Minibinder mutants against a DUF4274 protein

The target is a DUF4274 domain-containing protein from Alphaproteobacteria, and the sequence used here may be just one domain of it. The binding site spans several helices and adjoining loops, mixing aromatic and aliphatic side chains with charged ones.

Target sequence: MEEDYQKLRGGWADGDREREHALHLLFLAWMHWADPSSVTGMTDDPEAAELWNAIFDHFGGEESADTEFLYVAAIMATVTPWGFGGEEKYWVAAAERMETRAVCLDPGGFAPGTFEGRGDYGEYFAHQSRRRAEALSNEKGGA

Starting minibinder, 65 residues: SNDFKIFPWQFLRIYKSYEENNPELSEEEIRRKTVEDTREYQKENMGYSDEEAEEALEILKKFFF

Predicted complex (target, then binder):
């Protein structure tokens, strides 16, 4: 994770705004407070949350029309709502709004293979997207 | 608080390792083993209390299961 994080962060600082790069960087920024460095292999970055928020704003935040972005941002905010700066209650509510908006924009969910071949970002969200597809099919997860 | 980590990446890696290496195990057995291994890591390697470990595991189970 560290090599990819440093490469993508450097590209972002140089003005790289390519969507795939920005999505992976968003995930890797989040990993700085989601998992310990002993698991991720990443060095602490005290600016990781600011970077996450900058990328979040680049996509348009909660009002984005990018369904995949809304979905992954909603998951990150739901798992660690205290990690983004500001009030935890705000991020709990924002995550719910983003998930609702993602469902409204794409009620069918993600096609099989949407996250395949997309590195650690894709590996993480491939499992989560399988759970979401099951929930939409059953009205409730695992029901 | 802000230093409290949930371990979503490690949890996924453990789950996928059981899924890939133990095709004879049921989904329920894989889930249980994943929870137990993650709890052990939180407590033994990261010094979490029982309460801290259970709090993190409740979030993980909600998302992954």
């Amino acid at each position: 994770m560290e090599e990819d994080y440093q490469k993508l962060r450097g590209g972002w600082a140089d003005g790289d705004r390519e969507r795939e790069h920005a999505l992976h960087l968003l995930f890797l920024a989040w990993m700085h407070w989601a998992d310990p460095s002993s698991v991720t292999g990443m060095t602490d970055d005290p600016e990781a949350a600011e970077l996450w928020n900058a990328i979040f704003d680049h996509f348009g935040g909660e009002e984005s029309a990018d369904t995949e972005f809304l979905y992954v941002a909603a998951i990150m905010a739901t798992v660690t709502p205290w990690g983004f700066g500001g009030e935890e209650k705000y991020w709990v509510a924002a995550a719910e709004r983003m998930e609702t908006r993602a469902v409204c924009l794409d009620p069918g969910g993600f096609a099989p293979g949407t996250f395949e071949g997309r590195g650690d970002y894709g590996e993480y969200f491939a499992h989560q997207s399988r759970r979401r597809a099951e929930a939409l099919s059953n009205e409730k997860g695992g029901a | 608080s802000n230093d409290f980590k949930i371990f979503p990446w490690q949890f996924l890696r453990i789950y996928k390792s059981y899924e890939e290496n133990n095709p004879e195990l049921s989904e329920e057995e894989i889930r249980r083993k994943t929870v137990e291994d993650t709890r052990e890591y939180q407590k033994e390697n990261m010094g979490y209390s029982d309460e801290e470990a259970e709090e993190a595991l409740e979030i993980l189970k909600k998302f992954f299961f």

The binder has an N-terminal loop followed by three helices. The loop runs along target residues H32 to P36 and reaches V79 and W82. Helix 1 meets target D35, Y124 and H127, helix 2 lies by target S38 and V39, and helix 3 reaches target V79 and R131.

All structures and effects described here are computed, not measured in experiments. Each mutant is compared with the reference, the best design so far, and its substitutions, always in the binder, are kept only if predicted binding is improved.

1. R13Y reduces predicted binding. The arginine, in helix 1, only grazes target V39, and the mutant cannot be placed reliably on the target. So light a contact does not explain the loss.

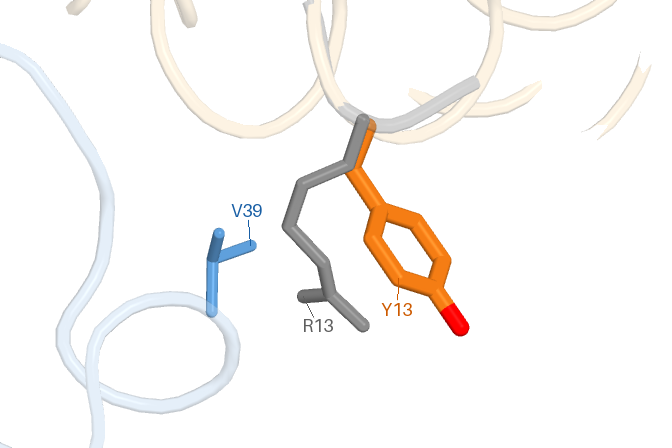
R13Y beside target V39, with the old side chain in gray, the new one in orange and the target in blue. The close-ups each come from a single predicted structure, whose polar contacts are dashed; only those that persist from model to model count as bonds in the text.

2. With P8Y, predicted binding is greatly reduced. The proline begins helix 1, nestled among target W30, A34, D35 and Y124. The mutant's placement is uncertain, but a tyrosine is probably too large for a space that suits proline's compact ring.

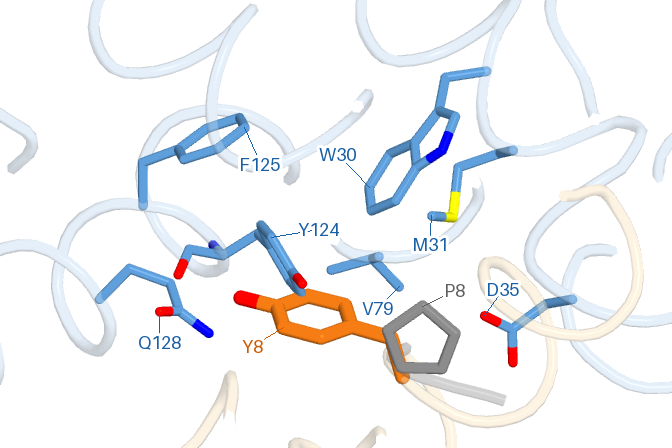
P8Y, laid onto the earlier design's pose, among target W30, M31, D35, V79, Y124, F125 and Q128.

3. P8A/F65Q also reduces predicted binding sharply, and no dependable pose emerges. The binder's last residue, F65, had only a backbone hydrogen bond to target R131, making the enclosed proline the likelier cause. If so, being small is not enough at position 8, and the ring's shape or rigidity matters too.

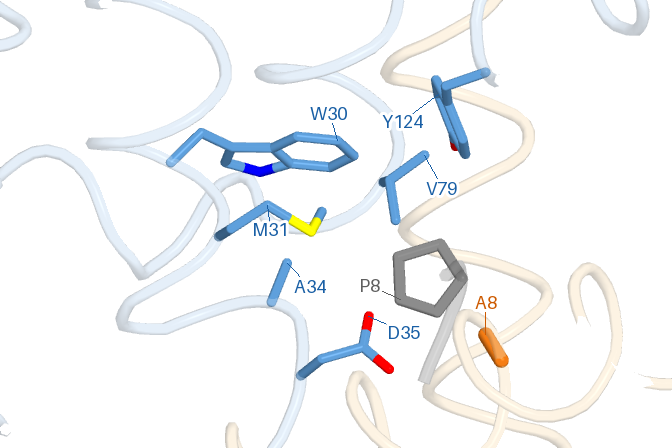
P8A, laid onto the earlier design's pose, among target W30, M31, A34, D35, V79 and Y124.

4. For F4Y/L12N, predicted binding is reduced. In the reference, loop residue F4 rests against target W82, while L12 in helix 1 covers target E123, Y124 and H127. A polar asparagine may cover those rings poorly, but the mutant's pose is unreliable and either substitution could be responsible.

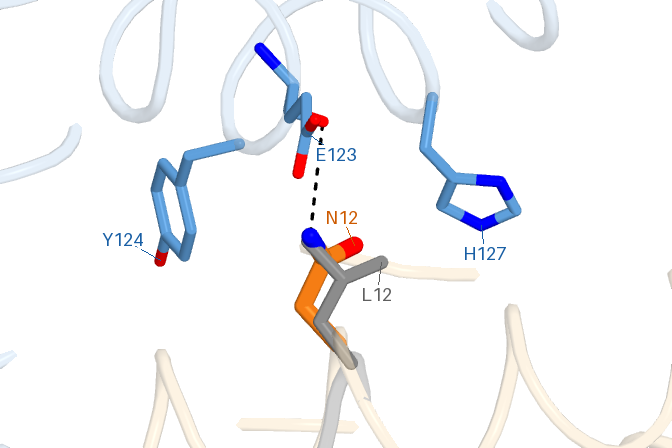
L12N with target E123, Y124 and H127.

5. D3I/Q10L greatly improves predicted binding. The loop aspartate had no steady partner, whereas isoleucine lies against target W33. In helix 1, leucine keeps glutamine's backbone hydrogen bond to target D35 and its contact with V39. Both substitutions put hydrocarbon beside nonpolar target groups, a plausible source of the gain, though their shares are unknown. This mutant becomes the reference.

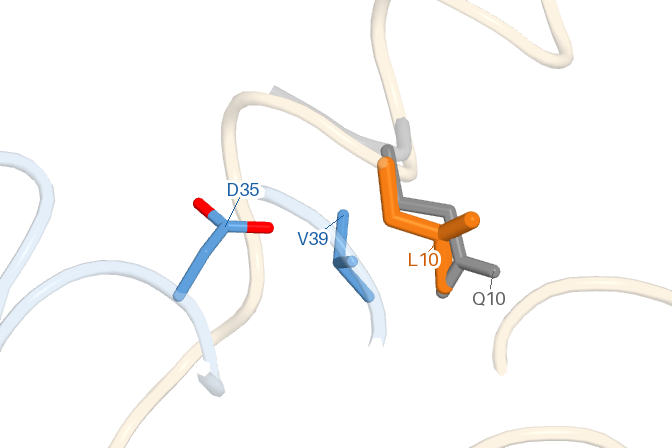
Q10L with target D35 and V39.

6. I6F/K62W leaves predicted binding much reduced. Loop residue I6 fits against target V79, T80 and W82 and forms a backbone-to-backbone hydrogen bond with target A34. Phenylalanine retains only V79, and binder F4 loses its hold on target W82. Position 62 in helix 3 has no steady contact before or after, so crowding at position 6 is the likelier cause.

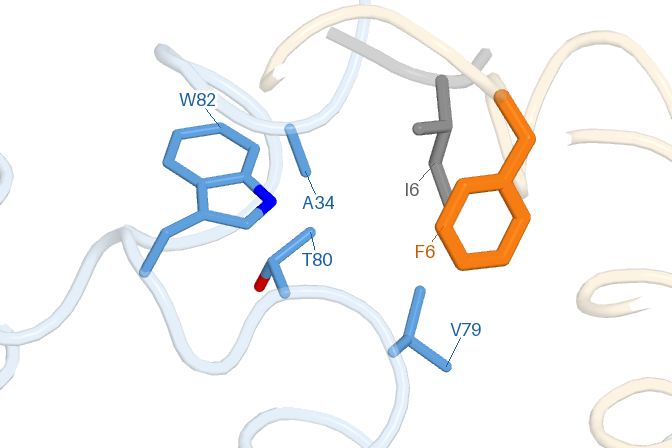
I6F with target A34, V79, T80 and W82.

7. With F4H/F64L, predicted binding is reduced. Histidine merely brushes target W33 and W82, losing the backbone hydrogen bond to the latter. Leucine in helix 3 still meets target Y124 and H127 but gives up a backbone bond to R131. Either loss could matter.

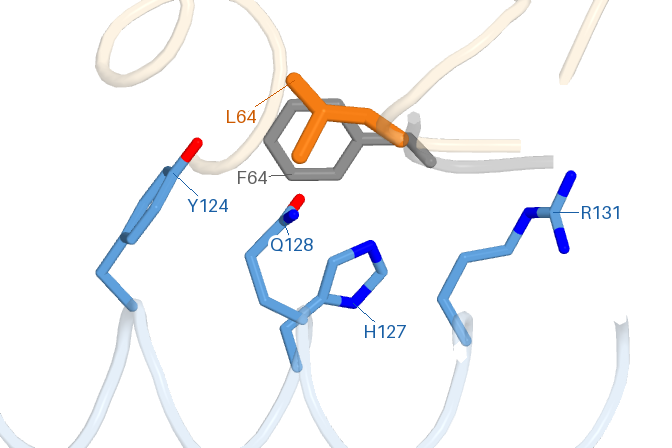
F64L with target Y124, H127, Q128 and R131.

8. I6V improves predicted binding and is carried forward. Valine keeps the backbone bond to target A34 and the contacts with V79, T80 and W82, while binder I59 now reaches target V79. Removing one carbon may let the loop settle more comfortably, which would also fit the result with the bulky phenylalanine.

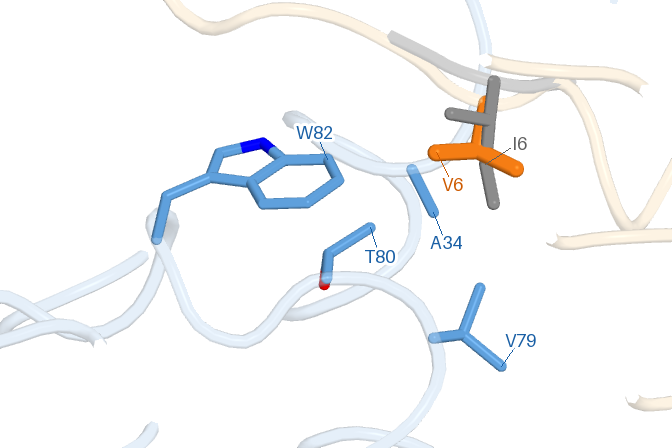
I6V with target A34, V79, T80 and W82.

9. After K5M, predicted binding is essentially unchanged. The loop lysine hydrogen-bonds to the backbone of target H32 and lies along D35 and P36. Methionine trades that bond for added contact with target W33 and A34, apparently an even exchange. The reference keeps lysine.

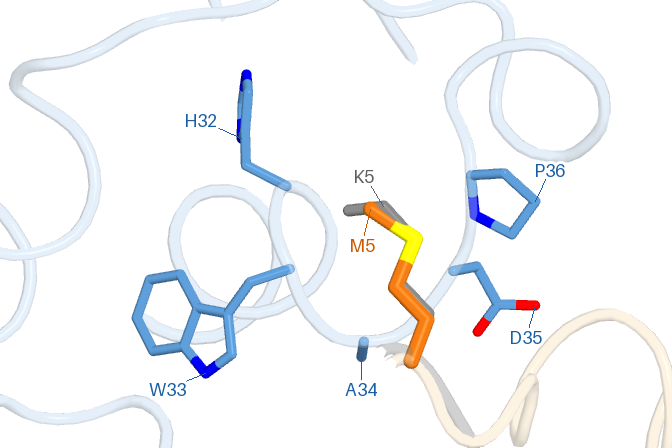
K5M with target H32, W33, A34, D35 and P36.

10. F4I/Y15D strongly reduces predicted binding. Isoleucine loses the backbone bond and most of the contact with target W82. In helix 1, tyrosine lay against target H127 and hydrogen-bonded to R131; aspartate instead hydrogen-bonds to H127 and forms a salt bridge with R131. The new charge pair seems unable to offset the loss of the aromatic rings.

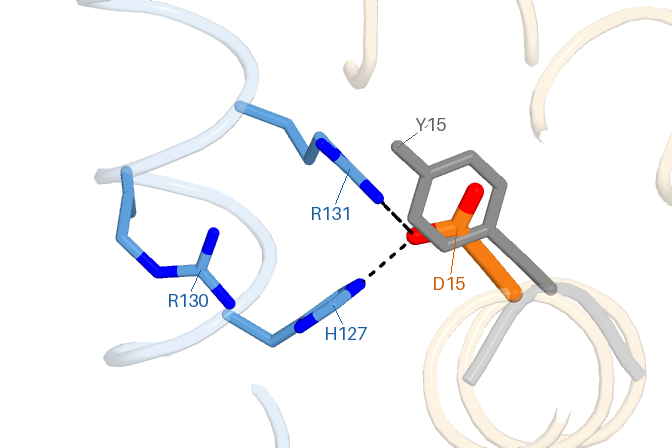
Y15D with target H127, R130 and R131.

11. With F7W/I59L, predicted binding is greatly reduced. Tryptophan keeps the loop's contact with target P36 and adds V39, but the backbone bond to target A34 disappears. In helix 3, isoleucine sat against target V79 and W82, whereas leucine only skims T78 and V79. The larger ring may displace the loop, though the looser helix contact could also contribute.

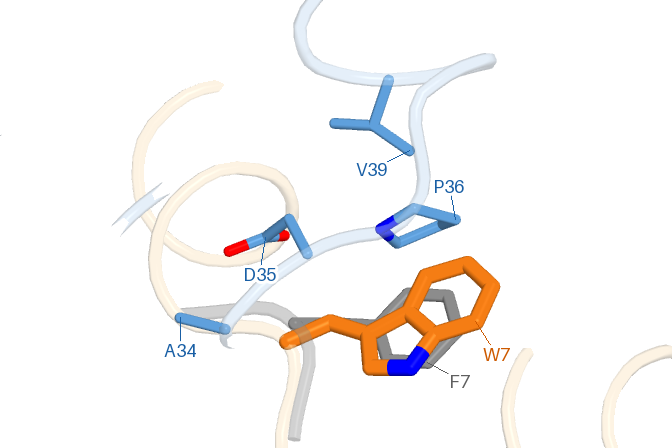
F7W with target A34, D35, P36 and V39.

12. K5I reduces predicted binding by a wide margin. Isoleucine still touches target D35 and P36 but lacks the bond to H32. Methionine lost that bond without penalty, so the difference may lie in isoleucine's branching near the backbone and its lack of compensating contacts. Binder I3 and V6 also lose target W33 and T80, respectively.

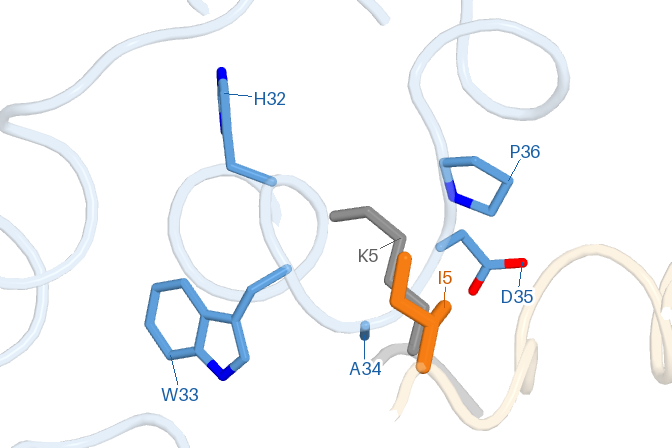
K5I with target H32, W33, A34, D35 and P36.

13. For F4L/K16Q, predicted binding is sharply reduced. Leucine preserves both the backbone bond and the contact with target W82. Glutamine, in helix 1, removes a positive charge near target R130 and lightly touches E123. Binder I3 loses target W33, but otherwise the contacts do little to explain so large a drop.

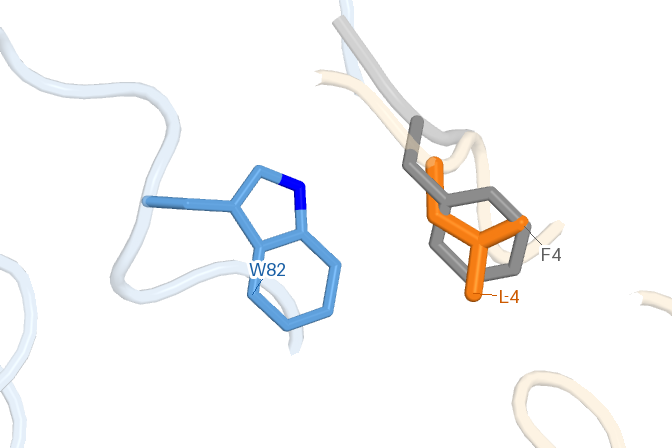
F4L with target W82.

14. S1R/W9M greatly reduces predicted binding. The helix 1 tryptophan spans target M1, F27, M31, D35, D120 and Y124. Methionine keeps the backbone bond to D35 but no longer fills the space against F27, D35 and Y124. Arginine, replacing an unengaged serine, gains target W82 and a salt bridge with E88, so losing the broad indole ring probably dominates.

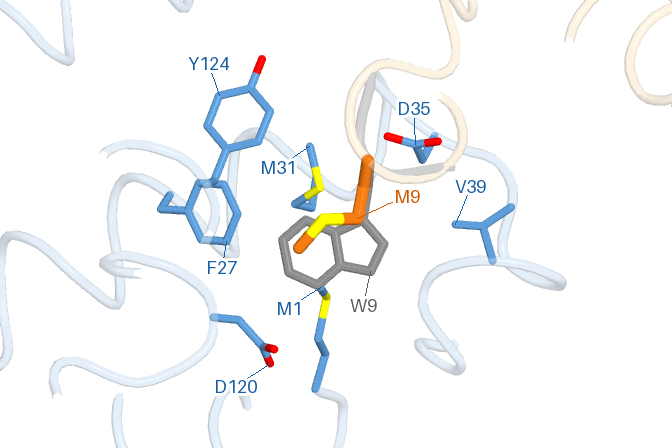
W9M with target M1, F27, M31, D35, V39, D120 and Y124.

15. With L10H, predicted binding is reduced. Histidine keeps the backbone bond to target D35 and the contact with V39, although binder W9 no longer rests against D35. A valine neighbour probably favors leucine over a polar side chain, consistent with the gain from the mutant that replaced glutamine here.

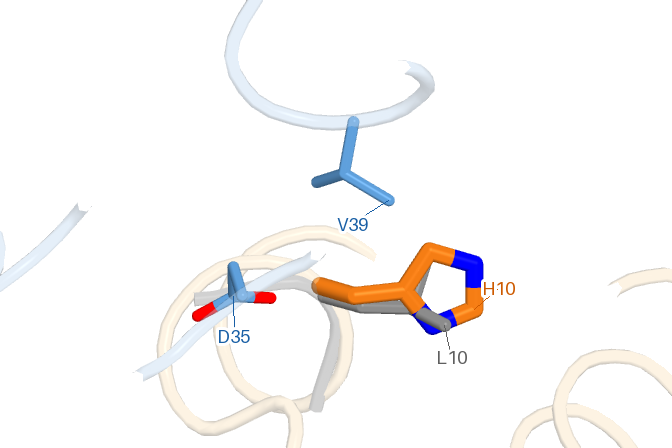
L10H with target D35 and V39.

16. F7Y leaves predicted binding greatly reduced. Both residues make the backbone bond to target A34 and lie against P36, so the contacts give no explanation. The added hydroxyl may be costly to accommodate.

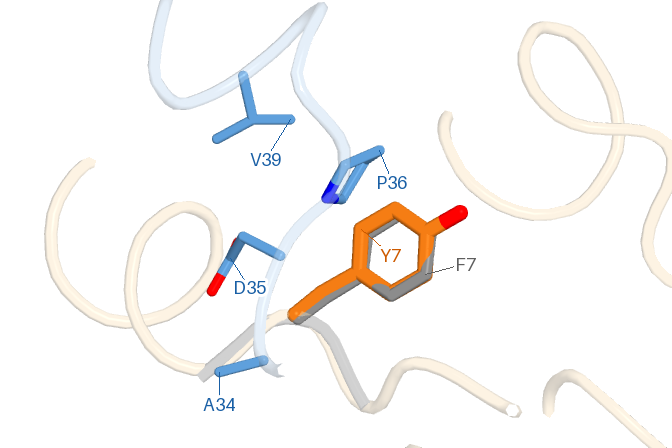
F7Y with target A34, D35, P36 and V39.

17. With Y41N/F63L, predicted binding is improved. In helix 2, tyrosine hydrogen-bonded to target S38 and leaned on V39; asparagine hardly reaches V39, and binder N45 takes over the S38 bond. In helix 3, phenylalanine touched target I75, T78, V79 and Q128, while leucine keeps only V79. Smaller side chains may let the helices seat better, though neither substitution is tested alone. Both enter the reference.

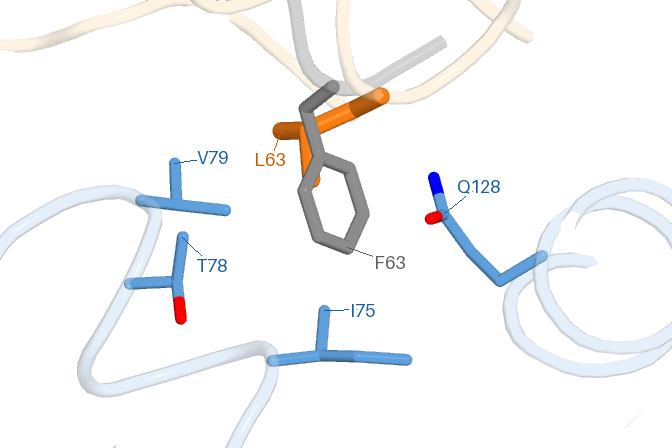
F63L with target I75, T78, V79 and Q128.

18. K5P/L63A reduces predicted binding. Proline keeps target D35 and P36 but loses A34 and the bond to H32, and binder F4 loses its backbone bond to target W82. Alanine falls short of target V79 and just grazes Q128. A constrained loop, thinner packing or both may be responsible.

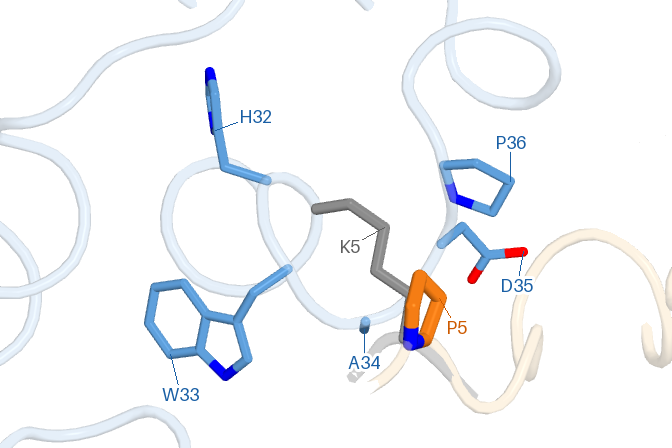
K5P with target H32, W33, A34, D35 and P36.

19. For F7S/N41Y, predicted binding is reduced. Serine holds the backbone bond to target A34 but leaves P36 without its aromatic partner. The restored tyrosine regains target V39 and takes S38 back from binder N45. The missing ring at position 7 is a plausible cause, but the reversion may share in it.

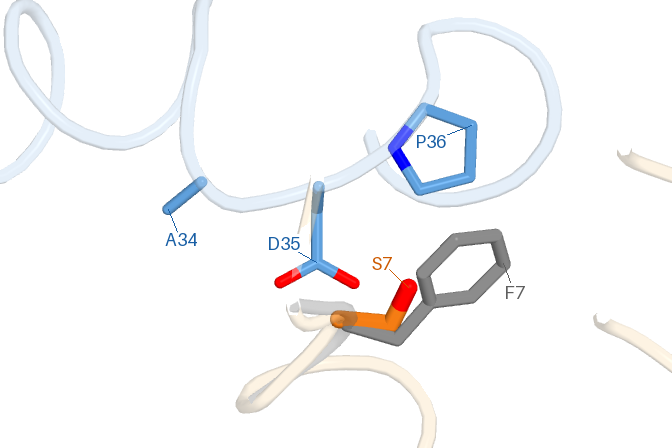
F7S with target A34, D35 and P36.

The best design overall is mutant 17, which carries D3I/I6V/Q10L/Y41N/F63L. Its predicted binding is greatly improved over the start, and its interface is modelled with confidence.

Final sequence: SNIFKVFPWLFLRIYKSYEENNPELSEEEIRRKTVEDTRENQKENMGYSDEEAEEALEILKKLFF

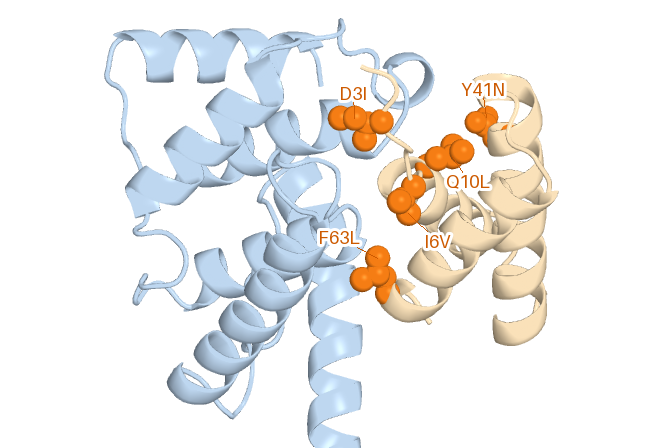
The final complex, with the target in pale blue, the binder in pale orange and the side chains that differ from the start as orange spheres.

The predictions favor an interface carried by binder residues 3 to 10, with backbone hydrogen bonds to target A34, D35 and W82. Within that stretch they favor a small valine at 6, phenylalanine at 7 against target P36, proline at 8 and leucine at 10 beside target V39. Position 5 takes a long, flexible lysine or methionine. Paired substitutions suggest, less firmly, a nonpolar residue at 3 by target W33, phenylalanine at 4 by target W82 and tryptophan at 9 between target F27 and Y124.

Around this core, the favored design covers target Y124 and H127 with binder L12, Y15 and F64, sets binder I59 and L63 against target V79, and pairs binder N45 with target S38, alongside a compact asparagine at 41. The predictions argue against extra bulk at 6, 7 or 8, isoleucine at 5, a polar residue at 10 and tyrosine at 13. They also warn against giving up aromatic packing in return for a new salt bridge.